# Side-chain replacements in an antibody against RsfS

The target is the ribosomal silencing factor RsfS from Bacillota, a protein that keeps the two ribosomal subunits from joining.

Target sequence: MEIREVILKAISEKKGYDIKDYDTTSLTPFMDHMIIASTNNTRQNYSICQNIKDRLRENGYKLDFKVEGDADSRWLLIDLKDIVVHLFVREERQVYQMDRLYADVPVETYDL

The site spans a helical stretch, several strands and nearby loops, and it mixes hydrophobic side chains with charged ones. The binder is an antibody Fv with a heavy chain (HC) and a light chain (LC).

Starting design: VH: EVQLVESGGGLVKPGGSLKLSCTASGFKFFLYFFSWVRQTPEKRLEWVAFISPLSNLIYYPDTVKGRFTISRDNAENTLYLQMSSLKSEDTAIYYCARQAPPVPDYWGLGTTLTVSS VL: DIQMTQSPSSLSASLGGRVTITCKASQDIGKRVAWYQHKPGKGPRLLIHYASDLQPGIPSRFSGSGSGRDYSFSISNLEPEDVATYYCLQEGLPTSFGAGTKLELK

Backbone model:
């Protein structure tokens, strides 16, 4: 299973919502995809983060799993080199209008 | 390990220009929003500029709009503030601040701008 | 623009004591308040965000609370290193700071 599919399924398994996968390859050389998802609370945020780590390990990926934030954070940034994942509790996603930064790139919406 | 180092401050006459720099290390610069915040001689903190990771959202307060330009070089891990038409009220310590949503979480030590005739 | 009215402007307190600083927002800000410590020659240090959430590495003697428009920040068991100026910040864009509270020891 490809790494992006593993990540997206891990988010959906723990009920992350409004999951969008932006193809950023035309905008920046520093990453290929930015995945943004919403959650309802900090416990769910952290649970999704741990599920991504677990599912990547179970699918044979040996990645340096770097996270900005902790179990109490309303925003988690997961740096997987070519893929960056942002998990936002509810309204936190709207503060910086992160989705609007990438309005003109290819995007896929996931609802599993 | 997060470090932010400002430079380029100095003494400038009214109407002059100056460019500040902020070099970052210990984290992936391109992922973050950045702000410039200044502390006035009266010890007030004032936000003066904000920039998104891809430089496509940039904001200024009215007090500096049209005179200050924030920019970044993601390849060099460097943030800039170009200041022109400087006024005595621009005298302050200028801080570079990393912004992990929704707040600045790491700040530099600051660089001092003095605008005086 | 949201205004943050911080009080008091200065405090004097004894070692081991407790102080409380308040910020009132001009409108409901939904707990989007951060608190900073600032010492001369250093950059501001983030202590608390989202009204009550301590940053990693910040001692639990620092605390925050509040909702709506009314927010409080407290330091218990005051230590000499707590001498600083403290600021509230409204989380958002554009952001706004309170005027600051200078804390001194008796």
């Amino acid at each position: 299973m490809e790494i992006r599919e593993v990540i997206l399924k891990a988010i959906s398994e723990k009920k992350g919502y409004d999951i969008k996968d932006y193809d950023t390859t035309s905008l920046t050389p520093f990453m290929d995809h930015m995945i943004i998802a919403s959650t309802n609370n900090t416990r769910q945020n952290y649970s999704i983060c741990q599920n991504i780590k677990d599912r990547l390990r179970e699918n044979g990926y040996k990645l340096d799993f770097k996270v900005e934030g902790d179990a109490d954070s309303r925003w988690l940034l997961i740096d997987l080199k070519d893929i960056v994942v942002h998990l936002f509790v509810r309204e936190e996603r709207q503060v910086y209008q992160m989705d609007r930064l990438y309005a003109d790139v290819p995007v896929e919406t996931y609802d599993l | 390990e997060v470090q932010l180092v400002e430079s380029g401050g100095g003494l400038v006459k009214p109407g002059g220009s100056l460019k500040l720099s902020c070099t970052a290390s210990g984290f992936k610069f391109f992922l973050y929003f950045f702000s410039w915040v200044r502390q006035t001689p009266e010890k007030r903190l004032e936000w003066v500029a904000f920039i998104s990771p891809l430089s496509n959202l940039i904001y200024y307060p009215d007090t500096v709009k049209g005179r200050f330009t924030i920019s970044r070089d993601n390849a060099e891990n460097t943030l800039y503030l170009q200041m022109s038409s400087l006024k005595s009220e621009d005298t302050a310590i200028y801080y570079c601040a990393r912004q992990a949503p929704p707040v600045p979480d790491y700040w530099g030590l600051g660089t001092t701008l003095t605008v005086s005739s | 623009d949201i205004q943050m009215t911080q009080s008091p402007s200065s405090l004097s307190a004894s070692l081991g004591g407790r102080v409380t600083i308040t910020c009132k927002a001009s409108q409901d800000i939904g707990k989007r308040v951060a608190w900073y410590q600032h010492k001369p020659g250093k950059g501001p240090r983030l202590l608390i965000h989202y009204a009550s959430d301590l940053q990693p590495g910040i001692p639990s003697r620092f605390s925050g609370s509040g909702s709506g428009r009314d927010y409080s920040f407290s330091i218990s068991n005051l230590e000499p290193e707590d001498v600083a100026t403290y600021y509230c910040l409204q989380e958002g864009l554009p952001t706004s700071f309170g005027a600051g509270t200078k804390l001194e020891l008796k």

Numbering runs sequentially along each chain, without an antibody numbering scheme. Binder residues carry HC or LC, and all others belong to the target. Each variant is compared with the reference, the best design up to that point. All structures and effects here are model predictions, and none has been tested experimentally.

## HC P102G

Problem: The budget covers only variants predicted to improve binding. Does HC P102G qualify?

Solution: It qualifies; predicted binding goes up, and this becomes the reference. In CDR-H3, HC Pro102 rests against Tyr96 and hydrogen-bonds to it through the backbone, whereas glycine only grazes Trp75 and Tyr96. Elsewhere, HC Leu31 gains contact with Asp79, HC Phe33 with Leu101, and HC Leu54 with Thr28. A smaller, more flexible residue may let the neighbouring loops settle closer.

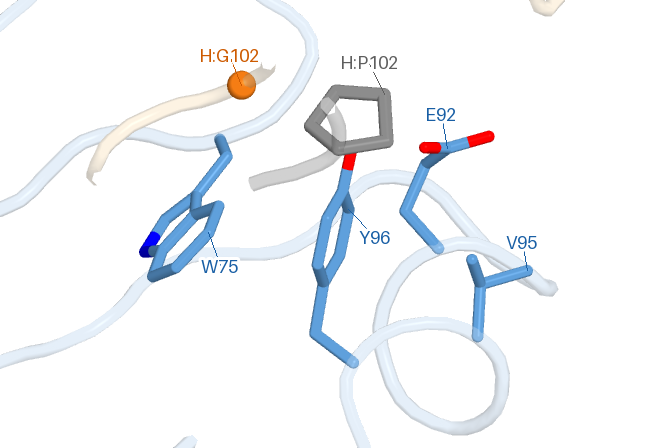
HC P102G beside Trp75, Glu92, Val95 and Tyr96, with the old side chain gray, the new one orange and target residues blue. In every panel, a dashed line is a polar contact in that particular model; the discussion ignores those that don't recur across predictions.

## HC L54I/N56D/L57A

Problem: What is the verdict on HC L54I/N56D/L57A: tighter, looser or the same?

Solution: Looser, by prediction. In CDR-H2, HC Leu54 lies against Leu27, Thr28 and Tyr102, and HC Leu57 against Arg100 and Leu101. Their replacements make only glancing contacts. HC Asp56 still touches Leu101 but loses the asparagine's hydrogen bond to its backbone. The loop's hold seems to loosen, though no single replacement can be blamed.

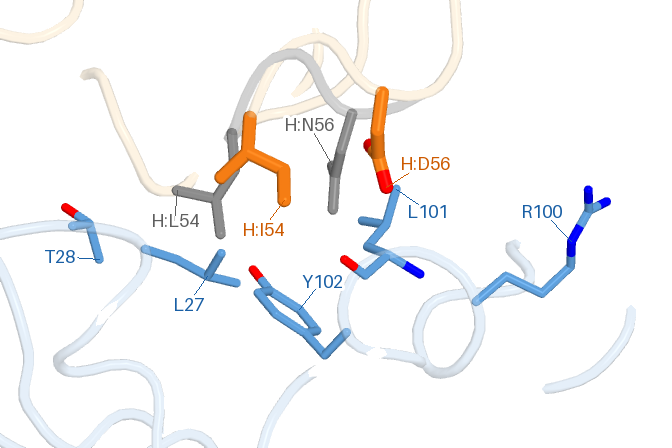
HC L54I/N56D near Leu27, Thr28, Arg100, Leu101 and Tyr102.

## HC L57I

Problem: How does predicted affinity change with HC L57I?

Solution: It holds steady, so the reference stays. Isoleucine meets Arg100 and Leu101 just as leucine does, although HC Phe33 and HC Ser52 lose touch with Leu101. Either hydrophobic shape appears to serve here.

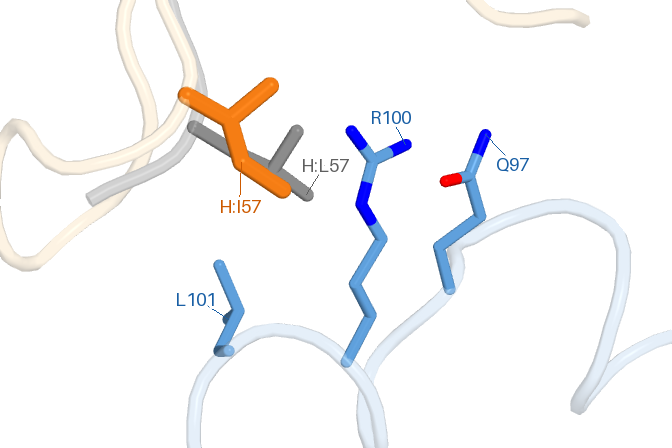
HC L57I with Gln97, Arg100 and Leu101.

## HC N56P

Problem: Could HC N56P weaken the interaction?

Solution: Yes, the model expects it to. HC Asn56 touches Leu101 and hydrogen-bonds to its backbone, while proline keeps no lasting target contact. The binder shifts position, and HC Leu54 parts from Leu27. Both replacements tried here lose that hydrogen bond, which suggests it matters, though proline may also distort the loop.

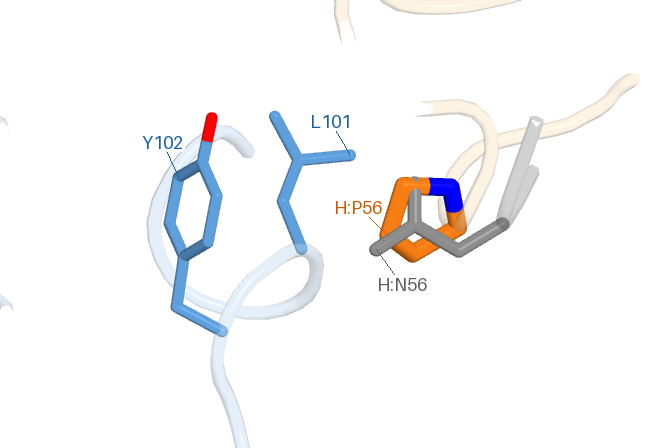
HC N56P next to Leu101 and Tyr102.

## HC K28R

Problem: Would ordering HC K28R give us a better binder than we have now?

Solution: Yes, a better predicted binder, and it becomes the reference. In CDR-H1, HC Lys28 sits against Asp79 and forms a salt bridge with it. Arginine keeps both interactions, reaches Lys81 and hydrogen-bonds to the backbone of Phe30. Its broad guanidinium group can serve several partners at once, which probably outweighs a new approach between the like charges of HC Asp105 and Glu68.

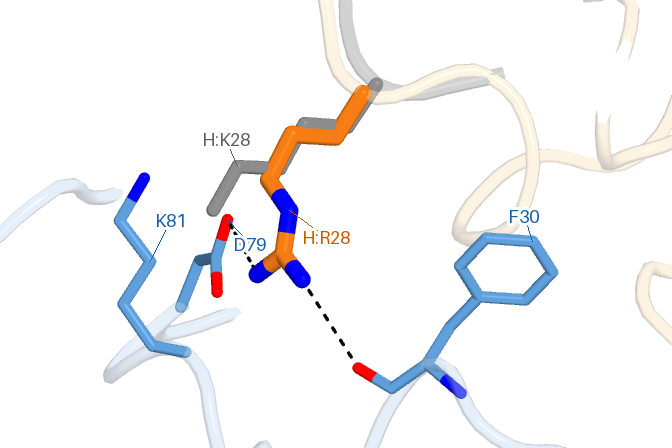
HC K28R among Phe30, Asp79 and Lys81.

## HC Y32E

Problem: Does HC Y32E reduce affinity for the target?

Solution: Yes, predicted affinity decreases. HC Tyr32, in CDR-H1, leans on Glu68 and hydrogen-bonds to it. Glutamate gives up both contacts and puts a negative charge beside that acid. HC Asp105 is no longer close to Glu68, but this relief seems insufficient.

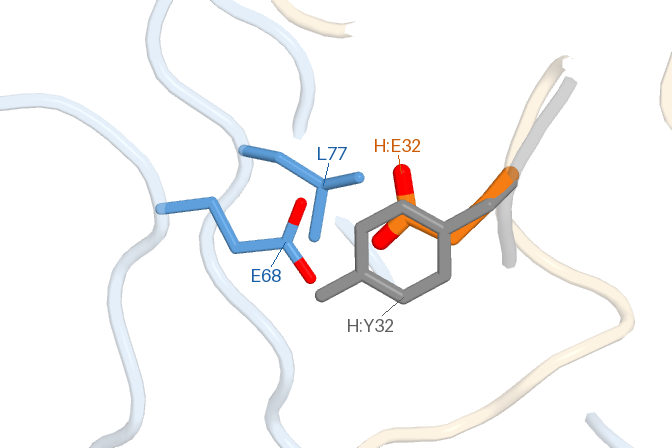
HC Y32E with Glu68 and Leu77.

## LC R32Y

Problem: If only predicted gains in binding earn a place in the budget, does LC R32Y qualify?

Solution: It doesn't; predicted binding goes down. LC Arg32, in CDR-L1, forms a salt bridge with Glu92. Tyrosine instead hydrogen-bonds to the Glu92 backbone and lies against Glu92 and Val95. HC Phe33 also loses Trp75, while HC Asp105 moves clear of Glu68. The charge pair appears to be worth more than the ring's added contacts.

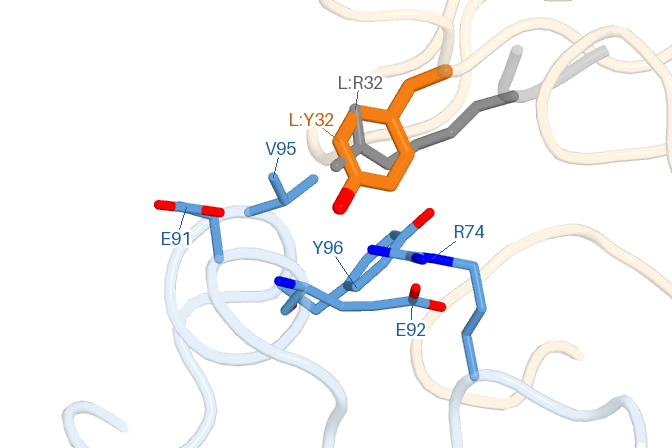
LC R32Y near Arg74, Glu91, Glu92, Val95 and Tyr96.

## HC L54K

Problem: Is binding tighter, looser or the same with HC L54K?

Solution: The prediction is looser. In this reference, HC Leu54 touches Tyr102. Lysine keeps that contact and adds Leu27, a hydrogen bond to the Leu101 backbone and a salt bridge with Asp104. These gains do not explain the outcome. One possibility is that drawing a charge out of water beside hydrophobic residues costs more than the new bonds repay.

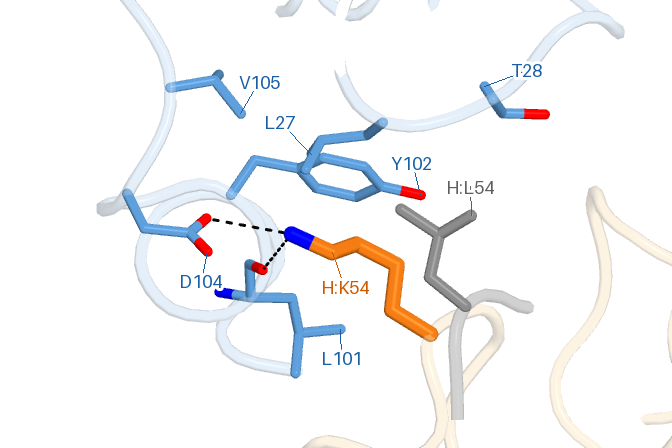
HC L54K with Leu27, Thr28, Leu101, Tyr102, Asp104 and Val105.

## LC L93M

Problem: What happens to predicted affinity with LC L93M?

Solution: It stays level, and the reference is unchanged. At this CDR-L3 position, leucine and methionine both rest against Tyr96, as suits two hydrophobic side chains of similar size. HC Leu31 loses contact with Leu77 at no apparent cost.

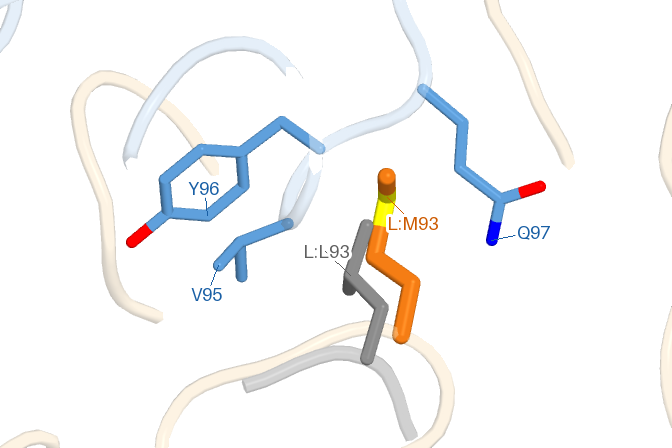
LC L93M beside Val95, Tyr96 and Gln97.

## LC G92R

Problem: Could LC G92R weaken the interaction with the target?

Solution: Yes, it is predicted to weaken it. Neither glycine nor arginine at this CDR-L3 position holds a lasting contact with the target, and HC Leu57 loses Leu101. The contacts offer little explanation, though the loop may need glycine's small size or backbone freedom.

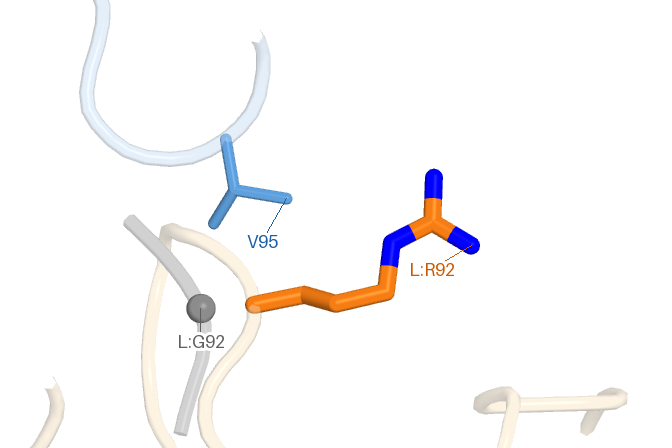
LC G92R with Val95.

## HC P101L

Problem: Would an order for HC P101L bring us a better binder?

Solution: Yes, according to the model, and it becomes the reference. In CDR-H3, proline and leucine both contact Glu68 and Trp75, and HC Phe33 loses Trp75 with the change. The partners alone therefore do not account for the gain. Leucine may fit the tryptophan ring better, or removing proline may relax the loop.

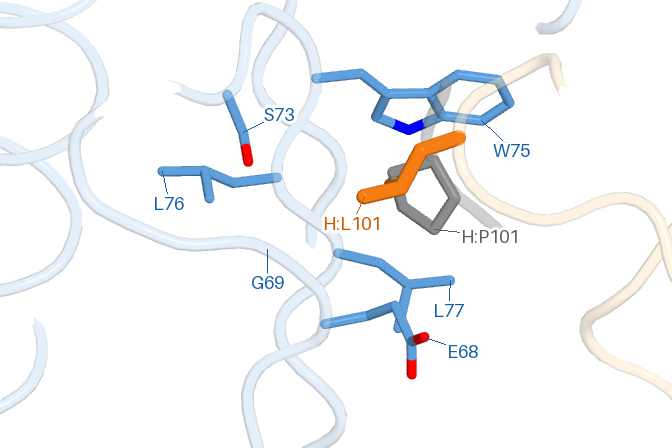
HC P101L near Glu68, Gly69, Ser73, Trp75, Leu76 and Leu77.

## HC G102D

Problem: Does HC G102D lower the binder's affinity?

Solution: Yes, predicted affinity drops sharply. Where glycine only brushes Trp75 and Tyr96, aspartate presses against Tyr96 and hydrogen-bonds to it, but also brings its negative charge near Glu92. HC Ser52 loses Leu101, HC Leu54 loses Leu27, and LC Arg32 loses Val95. Since proline also trails glycine, a side chain here may hinder the wider fit, with repulsion adding to aspartate's cost.

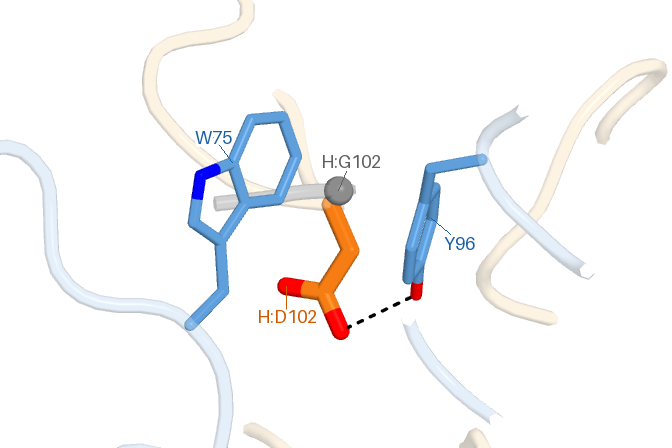
HC G102D beside Trp75 and Tyr96.

## HC L54T

Problem: We can fund only variants expected to bind better. Does HC L54T qualify?

Solution: It doesn't; predicted binding is flat, so the reference stays. HC Leu54 now touches Leu27 and Tyr102, and threonine keeps only Tyr102. The Leu27 contact seems dispensable. Set beside lysine, this suggests that the position tolerates a smaller neutral side chain better than a long charged one.

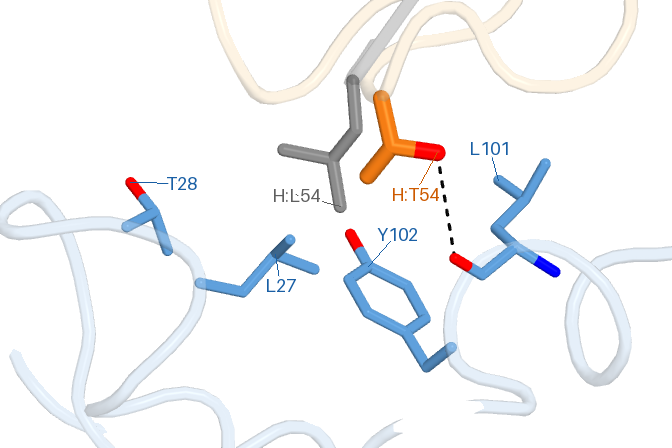
HC L54T with Leu27, Thr28, Leu101 and Tyr102.

## LC D53K/L93G/T95N

Problem: What is the verdict on LC D53K/L93G/T95N: tighter, looser or the same?

Solution: Tighter, by prediction, and all three pass into the reference. In CDR-L2, LC Asp53 hardly reaches Asp72. Lysine lies against Asp72, hydrogen-bonds to its backbone and forms a salt bridge with Asp70. In CDR-L3, LC Gly93 gives up leucine's contact with Tyr96, and LC position 95 has no lasting contact before or after. LC Arg32 also comes near the like-charged Arg74. A positive charge suits the acidic loop, but no variant isolates its contribution.

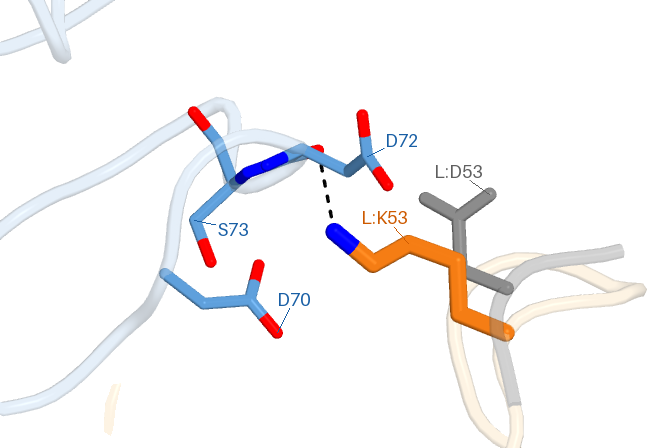
LC D53K next to Asp70, Asp72 and Ser73.

## LC R32Y in the current reference

Problem: How does predicted affinity respond to LC R32Y in this setting?

Solution: It falls. LC Arg32 here pairs with Glu92 and touches Val95, but sits near Arg74. Tyrosine removes that repulsion, touches Glu92 and Val95, and hydrogen-bonds to Glu92. However, the salt bridge goes, as does a hydrogen bond from LC Tyr50 to Arg74. Losing the salt bridge is common to both tests, making it the likeliest cause.

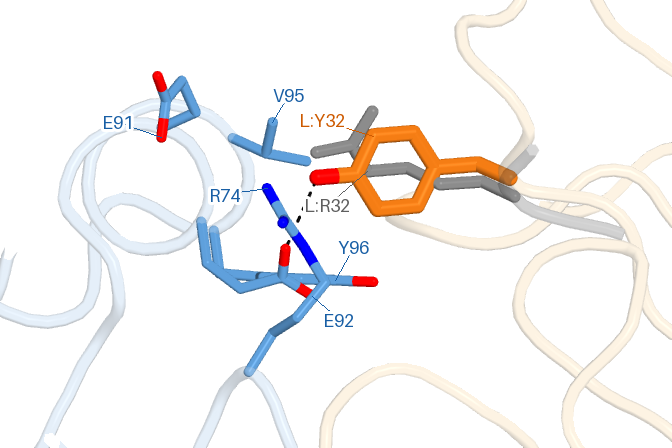
LC R32Y among Arg74, Glu91, Glu92, Val95 and Tyr96.

## HC R28Q

Problem: Could HC R28Q weaken the interaction?

Solution: Yes, and the predicted loss is large. HC Arg28 forms a salt bridge with Asp79, lies against Asp79 and Lys81, and hydrogen-bonds to the backbones of Phe30 and Lys81. Glutamine offers only a hydrogen bond to Asp79. HC Tyr32 also loses its close fit with Glu68, and HC Pro53 with Leu101. The order of arginine, lysine and glutamine suggests that both charge and hydrogen-bonding reach count.

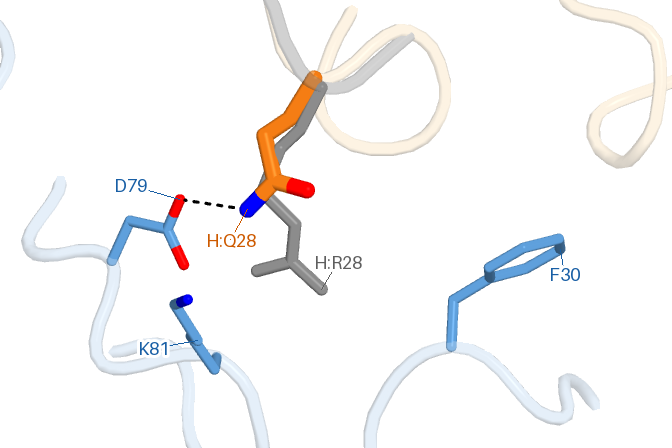
HC R28Q with Phe30, Asp79 and Lys81.

## The resulting design

The best design carries HC K28R/P101L/P102G and LC D53K/L93G/T95N. It is predicted to bind far better than the starting design, and its interface is modelled with confidence.

Final design: VH: EVQLVESGGGLVKPGGSLKLSCTASGFRFFLYFFSWVRQTPEKRLEWVAFISPLSNLIYYPDTVKGRFTISRDNAENTLYLQMSSLKSEDTAIYYCARQALGVPDYWGLGTTLTVSS VL: DIQMTQSPSSLSASLGGRVTITCKASQDIGKRVAWYQHKPGKGPRLLIHYASKLQPGIPSRFSGSGSGRDYSFSISNLEPEDVATYYCLQEGGPNSFGAGTKLELK

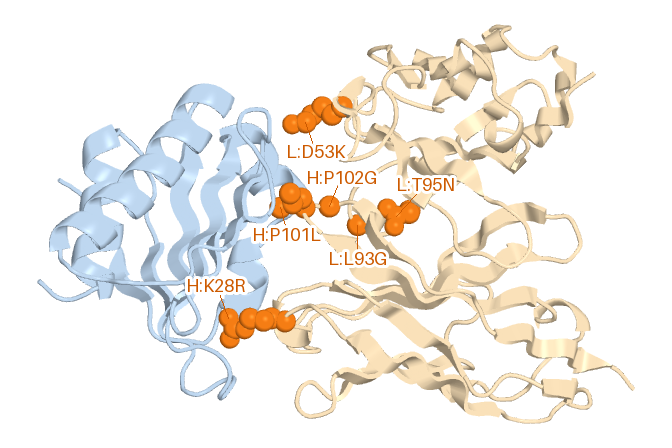
The whole final complex, with the target pale blue, the binder pale orange and side chains that differ from the start as orange spheres.

## What RsfS wants from a binder

The predictions favor positive or hydrogen-bonding partners for the target's acids. That means arginine at HC 28 for Asp79 and the nearby backbone, arginine at LC 32 for Glu92, and HC Tyr32 for Glu68, which also pairs with HC Arg98. Lysine at LC 53 suits Asp70 and Asp72, although its support comes from a combined variant.

Around Leu101 and Tyr102, the models favor neutral side chains: asparagine at HC 56 for the backbone hydrogen bond, leucine or isoleucine at HC 57, and leucine or threonine at HC 54. HC Phe30, HC Leu31 and HC Phe33 supply further hydrophobic contact but were never varied. CDR-H3 does best with leucine at HC 101 against Trp75 and glycine at HC 102.

The predictions argue against acids facing Glu68 or Glu92, neutral replacements for the arginines at HC 28 and LC 32, lysine at HC 54, proline at HC 56 and arginine at LC 92. Extra contacts at one position do not ensure a predicted gain, so judge each replacement by the whole interface.